# Fitting a nanobody to the toxin RelE

How does a binder grip a surface where greasy side chains lie among charged ones? It must cover the nonpolar patches without stripping water from charges that it cannot pair. That is the problem posed by this site on the addiction module toxin RelE from Campylobacterota, and the binder here is a nanobody.

The target sequence is: MTFKTTELFDKQAKKLSKKYKNLKNDLKLLIGDFESLHQSSTSIQKNLYKIRLANSNKNKGKSAGYRIYYYVKVEETTYLLTIYDKSDVEIIDEDLLIELIENL

The starting nanobody is: QVQLVESGGGLVRPGGSLRLSCAASGSISDIVATGWYRQAPGKQRELVARIFSHGNIDYADSVKGRFTISRDNAKNAVYLQMNSLKPEDTAVYYCNALVLDFKLEDYWGQGTQVTVSS

Structure prediction before any mutation:
Amino acid sequence: MTFKTTELFDKQAKKLSKKYKNLKNDLKLLIGDFESLHQSSTSIQKNLYKIRLANSNKNKGKSAGYRIYYYVKVEETTYLLTIYDKSDVEIIDEDLLIELIENL
Amino acid sequence: QVQLVESGGGLVRPGGSLRLSCAASGSISDIVATGWYRQAPGKQRELVARIFSHGNIDYADSVKGRFTISRDNAKNAVYLQMNSLKPEDTAVYYCNALVLDFKLEDYWGQGTQVTVSS
């Protein structure tokens, strides 16, 4: 399994890392446990998934943490598309996700 | 930036053993996974074994039970013990480090040849 990120993901992660200092450790857990976490992720449409990741800076569960959308292009590559914390964004535009996928 | 130096490749008969070493230097605190990929002539590069910073390990099905990956955090080194080697294990073996700062980047070593031949 190869992991890649979009430019948008990189910018969002950099911004979040200024607010949440433990972001790197949380993302390391996502990458290291991905096979298990993917089995419980939400399918949005073919090859497009949403996962909830606990924000260890908040001492709260997954429901109050990060949201990450990712795309599995063939079983070999997973693209991390966007990341946000639930407290900052309530709903994401799924049409924007499709545009991200088309630009891969 | 991360630099990777692998060693330990060579020529061995079927059933033999080799131990690969990979030493990492540079900005190593951001490494999330280190391991080996291999590429045989005319084939795509494939994962062999990978150890994550939190301890989980992935093996390719073709090497399970024969290869063992281990890590020495004090030396910033990862090792691949390859036992019961087969001709199909012949390839260039590349050390890889997956680094996460604010984006994911892969870093690669120069490769070391492993040849299993009678």

All structures here are computed models, and every effect on binding is an estimate that no experiment has tested. Residues are numbered sequentially along each chain, without an antibody numbering scheme, and CDR1, CDR2 and CDR3 are the nanobody's binding loops. Each candidate makes replacements in the running best, initially the starting nanobody, and is compared with it.

## 1. H54N and K103R

Would H54N with K103R be considered an affinity-maturing change? No, predicted affinity stays about flat.

In CDR2, Asn54 keeps histidine's contact with target Gly32 and its hydrogen bond to Asp33, and adds a bond to the Gly32 backbone. In CDR3, Arg103 rests against target Asp10 as lysine does. The chemistry is largely conserved, though the pairing may hide individual effects. The starting design remains the running best.

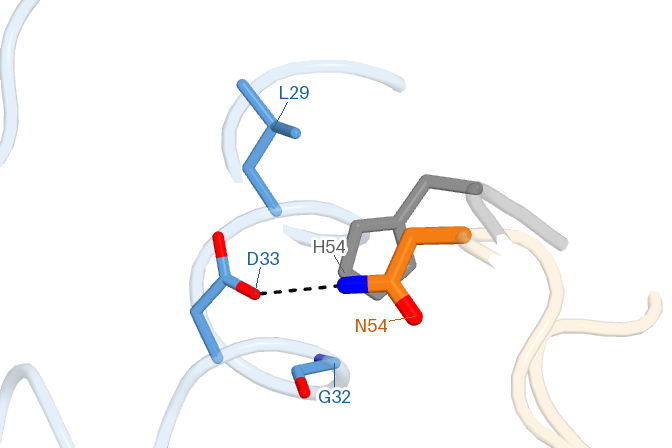
H54N is shown with target Leu29, Gly32 and Asp33, with the old side chain gray, the new one orange and the target's residues blue. Throughout, dashed lines are the polar contacts of just the one model drawn; the discussion ignores those that don't recur across predictions.

## 2. L100I and L104R

What is your verdict on L100I with L104R: a help, a hindrance, or neither? A large hindrance to predicted binding.

Both CDR3 leucines meet largely nonpolar surface, Leu100 on target Leu27 and Leu104 on target Phe3 and Thr5. The candidate cannot be placed reliably on the target and is dropped. Arginine may bring charge into a greasy spot, or isoleucine's branching may fit poorly, but the two cannot be separated.

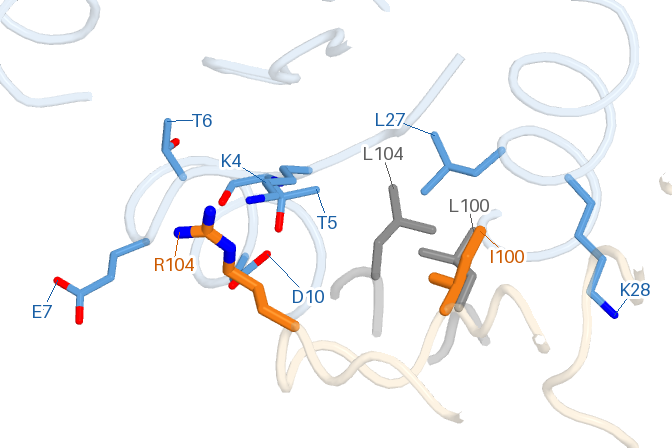
L104R and L100I are laid onto the earlier design's pose, with target Lys4, Thr5, Asp10 and Leu27 among the residues drawn.

## 3. L104Y

Would you classify L104Y as affinity-enhancing, affinity-reducing, or neutral? Strongly affinity-reducing, by prediction.

Leucine's fit against target Phe3 and Thr5 gives way to an uncertain binding arrangement. Tyrosine is uncharged but longer and more rigid, so shape may matter along this target strand. Leu104 stays.

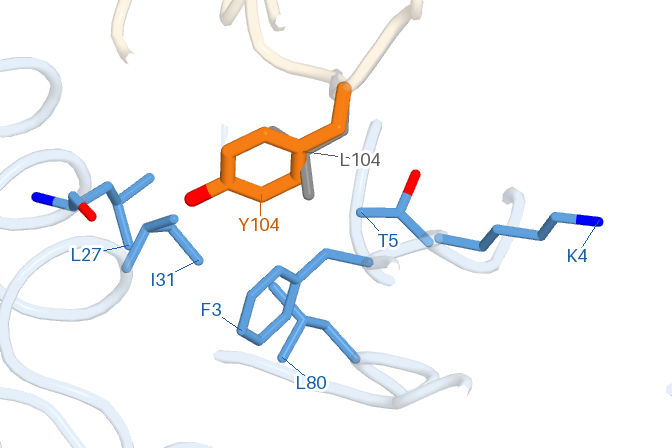
L104Y is shown with target residues including Phe3, Thr5 and Ile31.

## 4. L98V

Does L98V give better affinity than the running best has? No, predicted affinity is poorer.

Leu98 in CDR3 only grazes target Phe3 and Ile31, yet with valine the model finds no dependable docking. Such light contacts hardly explain the loss. Perhaps the shorter, beta-branched side chain supports the loop less well. Leucine is retained.

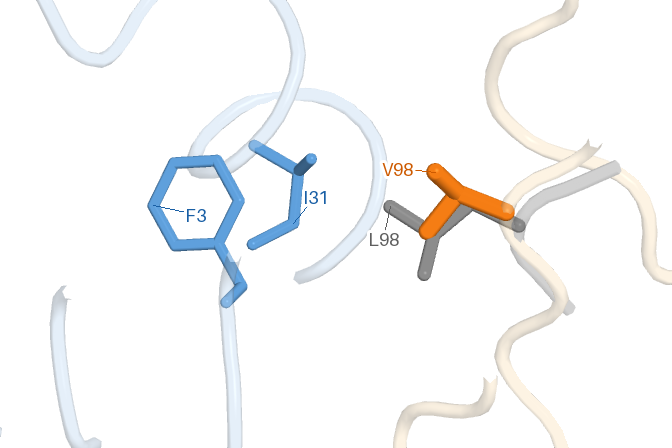
L98V is shown beside target Phe3 and Ile31.

## 5. L98M

Hypothetically, would L98M make the nanobody worse at binding or better? Neither, as modelled.

Methionine is long and flexible, and it settles against target Phe3 where leucine only brushes it. Set beside valine, this suggests that the position needs enough nonpolar reach but gains little from closer contact. The running best is unchanged.

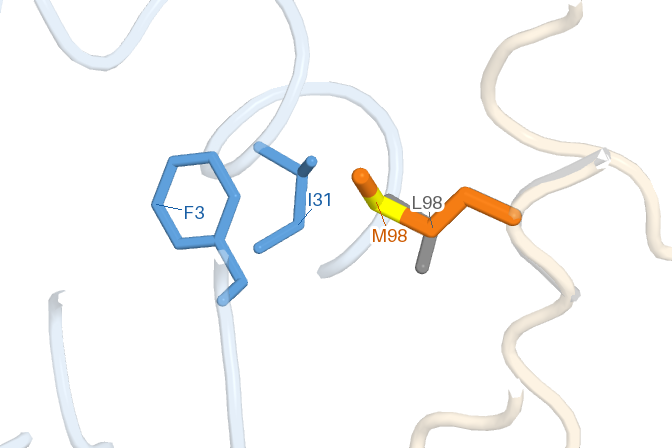
L98M is shown beside target Phe3 and Ile31.

## 6. S53Y and F102Y

Would S53Y with F102Y count as affinity maturation? Yes, the pair is predicted to mature affinity.

In CDR2, small Ser53 scarcely reaches target Lys28, whereas Tyr53 lies against it. In CDR3, Tyr102 keeps phenylalanine's contact with target Lys14 and adds Ala13. Aromatic rings can cover the hydrocarbon stems of lysines while tyrosine's hydroxyl remains compatible with polar surroundings, which may suit these helices.

Elsewhere, binder Asn56 loses its hydrogen bond to target Asp33, and binder Asp101 its salt bridge to target Lys24. Neither tyrosine can take sole credit for the gain, and both enter the new running best.

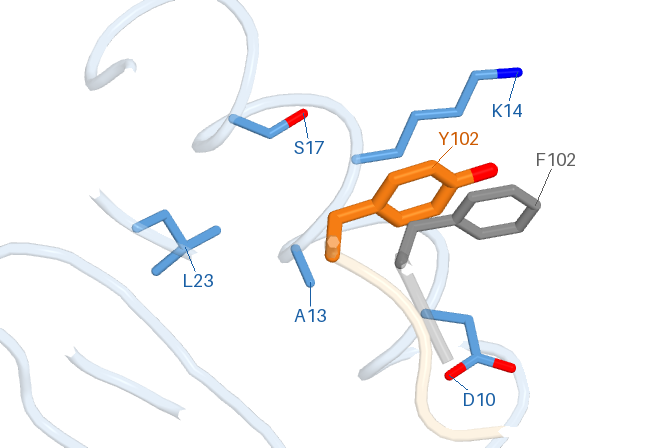
F102Y is shown with target Asp10, Ala13, Lys14, Ser17 and Leu23.

## 7. H54Y and L100E

Is H54Y with L100E a help, a hindrance, or neither? A severe hindrance, the prediction says.

In the running best, His54 hydrogen-bonds to target Asp33 and the Gly32 backbone, while Leu100 rests on target Leu27 and Lys28. The candidate yields no trustworthy complex and is discarded. Tyrosine could disrupt those bonds, and glutamate could be costly to bury against Leu27, even with a lysine nearby.

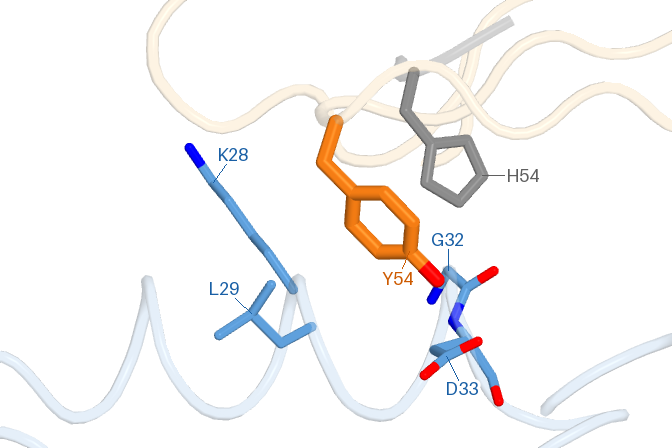
H54Y is shown with target Lys28, Leu29, Gly32 and Asp33.

## 8. K103E

Is K103E affinity-enhancing, affinity-reducing, or neutral? Sharply affinity-reducing in the model.

Binder Lys103 lies against target Asp10, so glutamate would set one negative charge beside another. Repulsion is a plausible cause, although the candidate's placement is too uncertain to show it. The replacement is not kept.

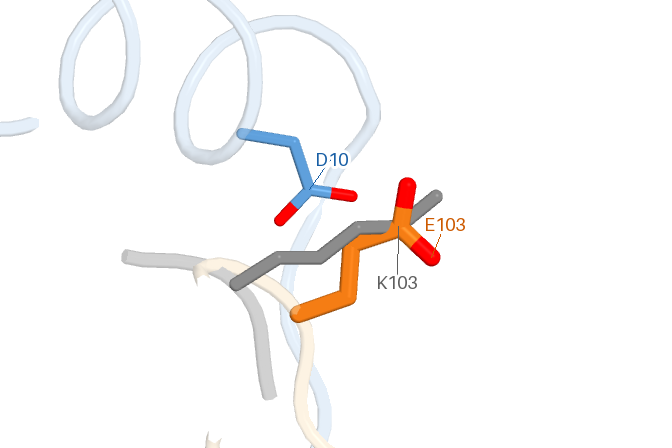
K103E is shown beside target Asp10.

## 9. V32A

Does V32A improve on the affinity of the running best? No, computed affinity is about equal.

This CDR1 residue still contacts target Lys28 as alanine. Binder Ser29 also gains a backbone hydrogen bond to that lysine, and binder Leu104 reaches target Lys4. Valine's extra bulk seems dispensable, or these adjustments offset its loss. With no clear gain, Val32 stays.

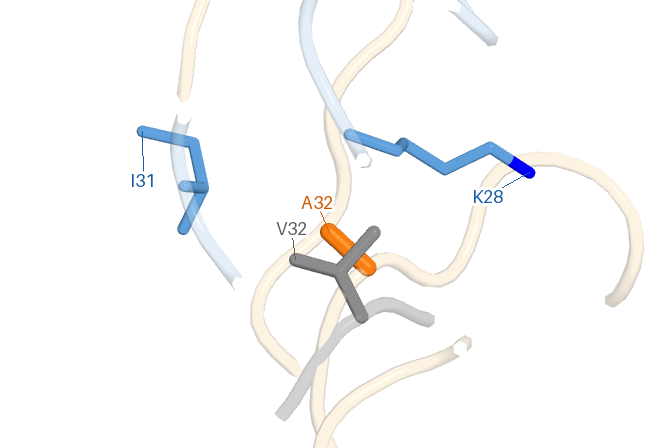
V32A is shown with target Lys28 and Ile31.

## 10. L104F

Would L104F make binding worse or better? Much worse, by prediction.

Phenylalanine is hydrophobic, like the leucine that sits on target Phe3 and Thr5, yet no convincing arrangement emerges. Since it lacks tyrosine's hydroxyl and also fares badly, ring size or shape is the likelier problem for both. Leucine stays again.

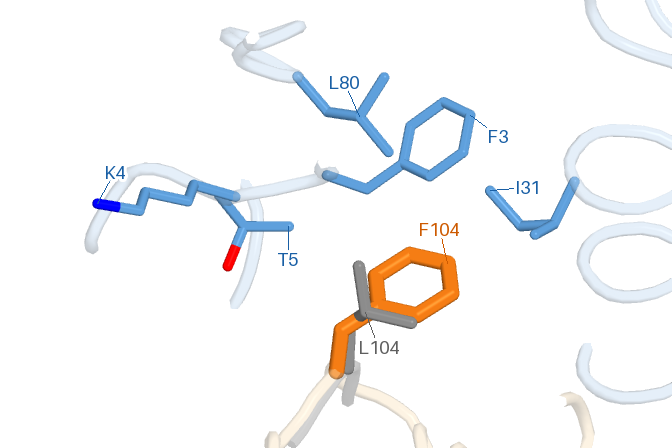
L104F is shown with target Phe3, Lys4, Thr5, Ile31 and Leu80.

## 11. H54Y

Would H54Y alone be an affinity-maturing change? No, it erodes predicted affinity.

Tyr54 lies against target Lys28 and Leu29, giving up histidine's hydrogen bonds to the Gly32 backbone and Asp33. Contacts appear elsewhere, including the salt bridge from binder Asp101 to target Lys24, but evidently do not compensate. The end of this target helix seems to prefer a compact polar partner, and the candidate is set aside.

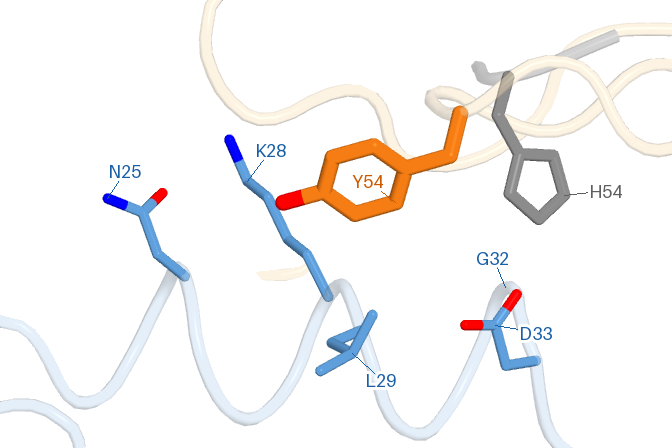
H54Y is shown with target Asn25, Lys28, Leu29, Gly32 and Asp33.

## 12. N56Q

What is your verdict on N56Q: help, hindrance, or neither? Neither, really, for modelled binding.

Asn56 in CDR2 now only skims target Gly32. Glutamine carries the same amide one carbon farther out and brushes target Glu35 too, without making a firm contact. Asparagine remains.

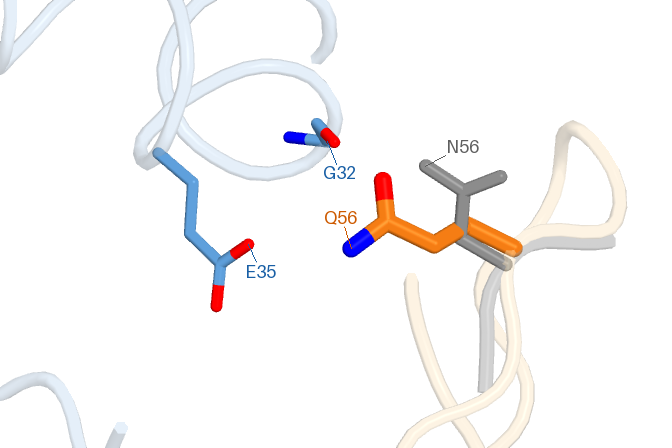
N56Q is shown with target Gly32 and Glu35.

## 13. F52L

How would you classify F52L: enhancing, reducing, or neutral? It is predicted to reduce affinity greatly.

Phe52 in CDR2 covers target Ile31 and Gly32. Glycine has no side chain, so it exposes backbone on which a flat ring can lie. Smaller, branched leucine probably cannot reproduce that fit, and the candidate has no well-defined position on the target. Phe52 is kept.

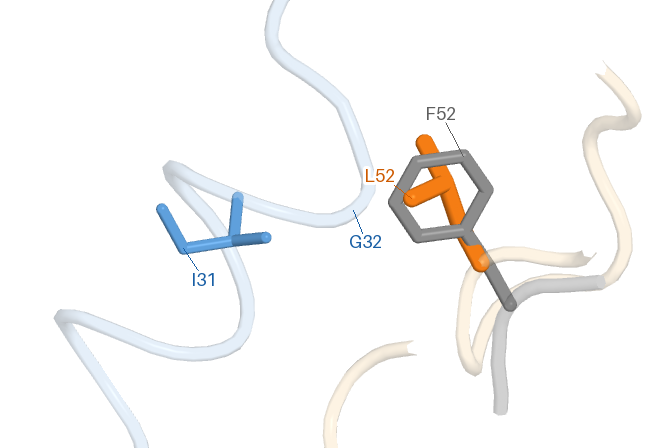
F52L is shown with target Ile31 and Gly32.

## 14. H54N

Does H54N alone give better affinity than the running best has? Yes, predicted affinity is better.

Asn54 preserves histidine's hydrogen bonds to target Asp33 and the Gly32 backbone. The new contacts are elsewhere: binder Tyr37 hydrogen-bonds to target Thr2, binder Phe52 reaches target Phe3, and binder Tyr53 bonds to the backbone of target Lys28. A smaller side chain may let its neighbors settle closer.

Candidate 1 includes this replacement without a gain, but it also carries K103R and lacks the two new tyrosines, so context appears to matter. H54N joins the running best.

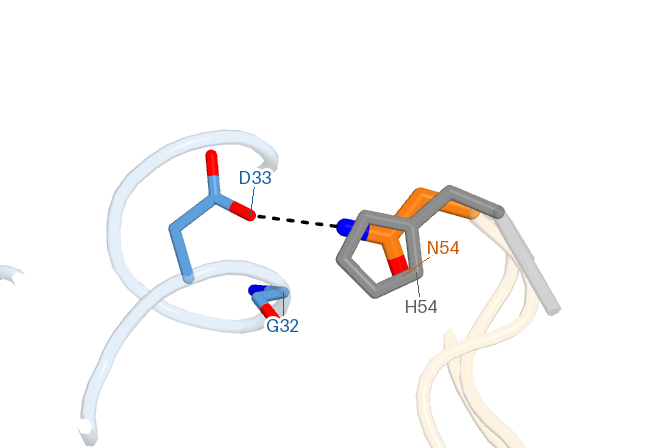
H54N is shown with target Gly32 and Asp33.

## 15. D101Y

Hypothetically, would D101Y leave binding worse or better? Far worse, as computed.

In the running best, Asp101 in CDR3 makes only glancing contact with target Lys24, and tyrosine does the same. The contacts therefore do not explain the drop. Losing a negative charge near lysine might, since electrostatic attraction acts beyond touching distance. Asp101 stays.

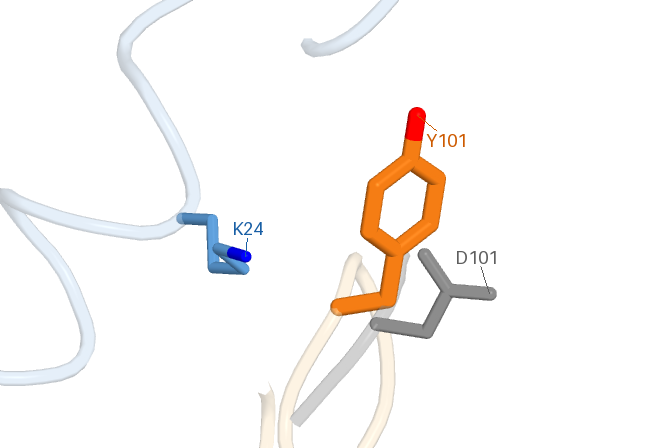
D101Y is shown beside target Lys24.

## 16. D101W

Would D101W mature affinity? No, it is expected to erode it badly.

Tryptophan also hardly meets target Lys24. Binder Asp30 gains packing against that lysine, but the bonds from binder Tyr37 to target Thr2 and from binder Tyr53 to the target Lys28 backbone disappear. Both aromatic replacements remove charge and add bulk, so either could be responsible. The running best stands.

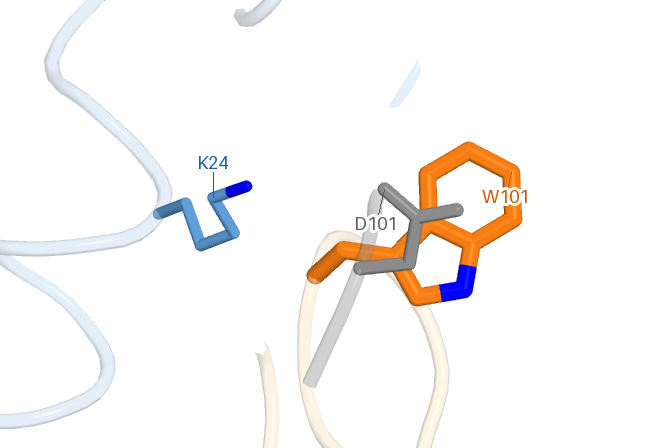
D101W is shown beside target Lys24.

## 17. K103P

Is K103P a help, a hindrance, or neither? A help to predicted binding.

Lysine lies against target Asp10, whereas proline only grazes Asp10 and Thr5. Meanwhile CDR1 gains contacts: Ser29 forms a backbone hydrogen bond to target Lys28, Asp30 presses against target Lys24, and Val32 reaches target Ile31. Hydrogen bonds from binder Tyr37, Tyr53 and Asn54 to target Thr2, the Lys28 backbone and Asp33, respectively, are lost.

This exchange does not clearly explain the gain. Proline restricts the backbone and may hold CDR3 in a favorable shape. A positive charge appears unnecessary here, even though glutamate is poorly tolerated. K103P is carried forward.

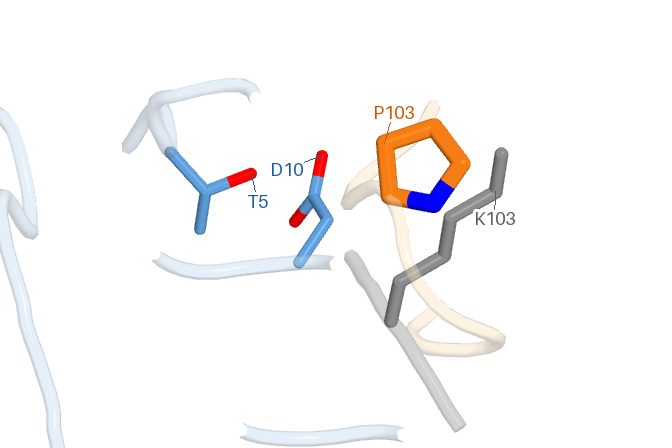
K103P is shown with target Thr5 and Asp10.

## The resulting design

The overall best combines S53Y, H54N, F102Y and K103P. It is predicted to bind far better than the starting nanobody, and its interface is modelled with confidence.

Its sequence is: QVQLVESGGGLVRPGGSLRLSCAASGSISDIVATGWYRQAPGKQRELVARIFYNGNIDYADSVKGRFTISRDNAKNAVYLQMNSLKPEDTAVYYCNALVLDYPLEDYWGQGTQVTVSS

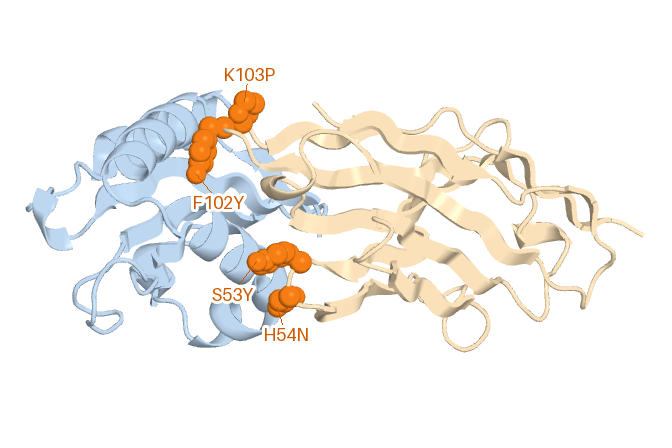
The whole final complex is shown with the target pale blue, the binder pale orange, and the side chains from S53Y, H54N, F102Y and K103P as orange spheres.

## What this target wants from a binder

The predictions favor a closely fitted nonpolar center. Binder Phe52 supplies a flat ring over target Phe3, Ile31 and Gly32, and binder Leu104 an aliphatic side chain against target Phe3, Thr5 and Ile31. Binder Leu100 covers target Leu27, though it is never varied alone. Position 98 accepts leucine or methionine.

Around this center, they favor tyrosines on the lysine-bearing helices, supported as a pair: Tyr53 against target Asn25, Lys28 and Leu29, and Tyr102 among target Asp10, Ala13, Lys14, Ser17 and Lys24. Binder position 54 does best with a small hydrogen-bonding side chain at target Gly32, and position 103 with proline. Binder Asp30 and Asp101 both form salt bridges with target Lys24, while binder positions 32 and 56 tolerate the modest replacements tried.

The predictions argue against aromatic rings at binder positions 101 and 104, tyrosine at 54, leucine at 52, valine at 98, and a negative charge at 103 beside target Asp10.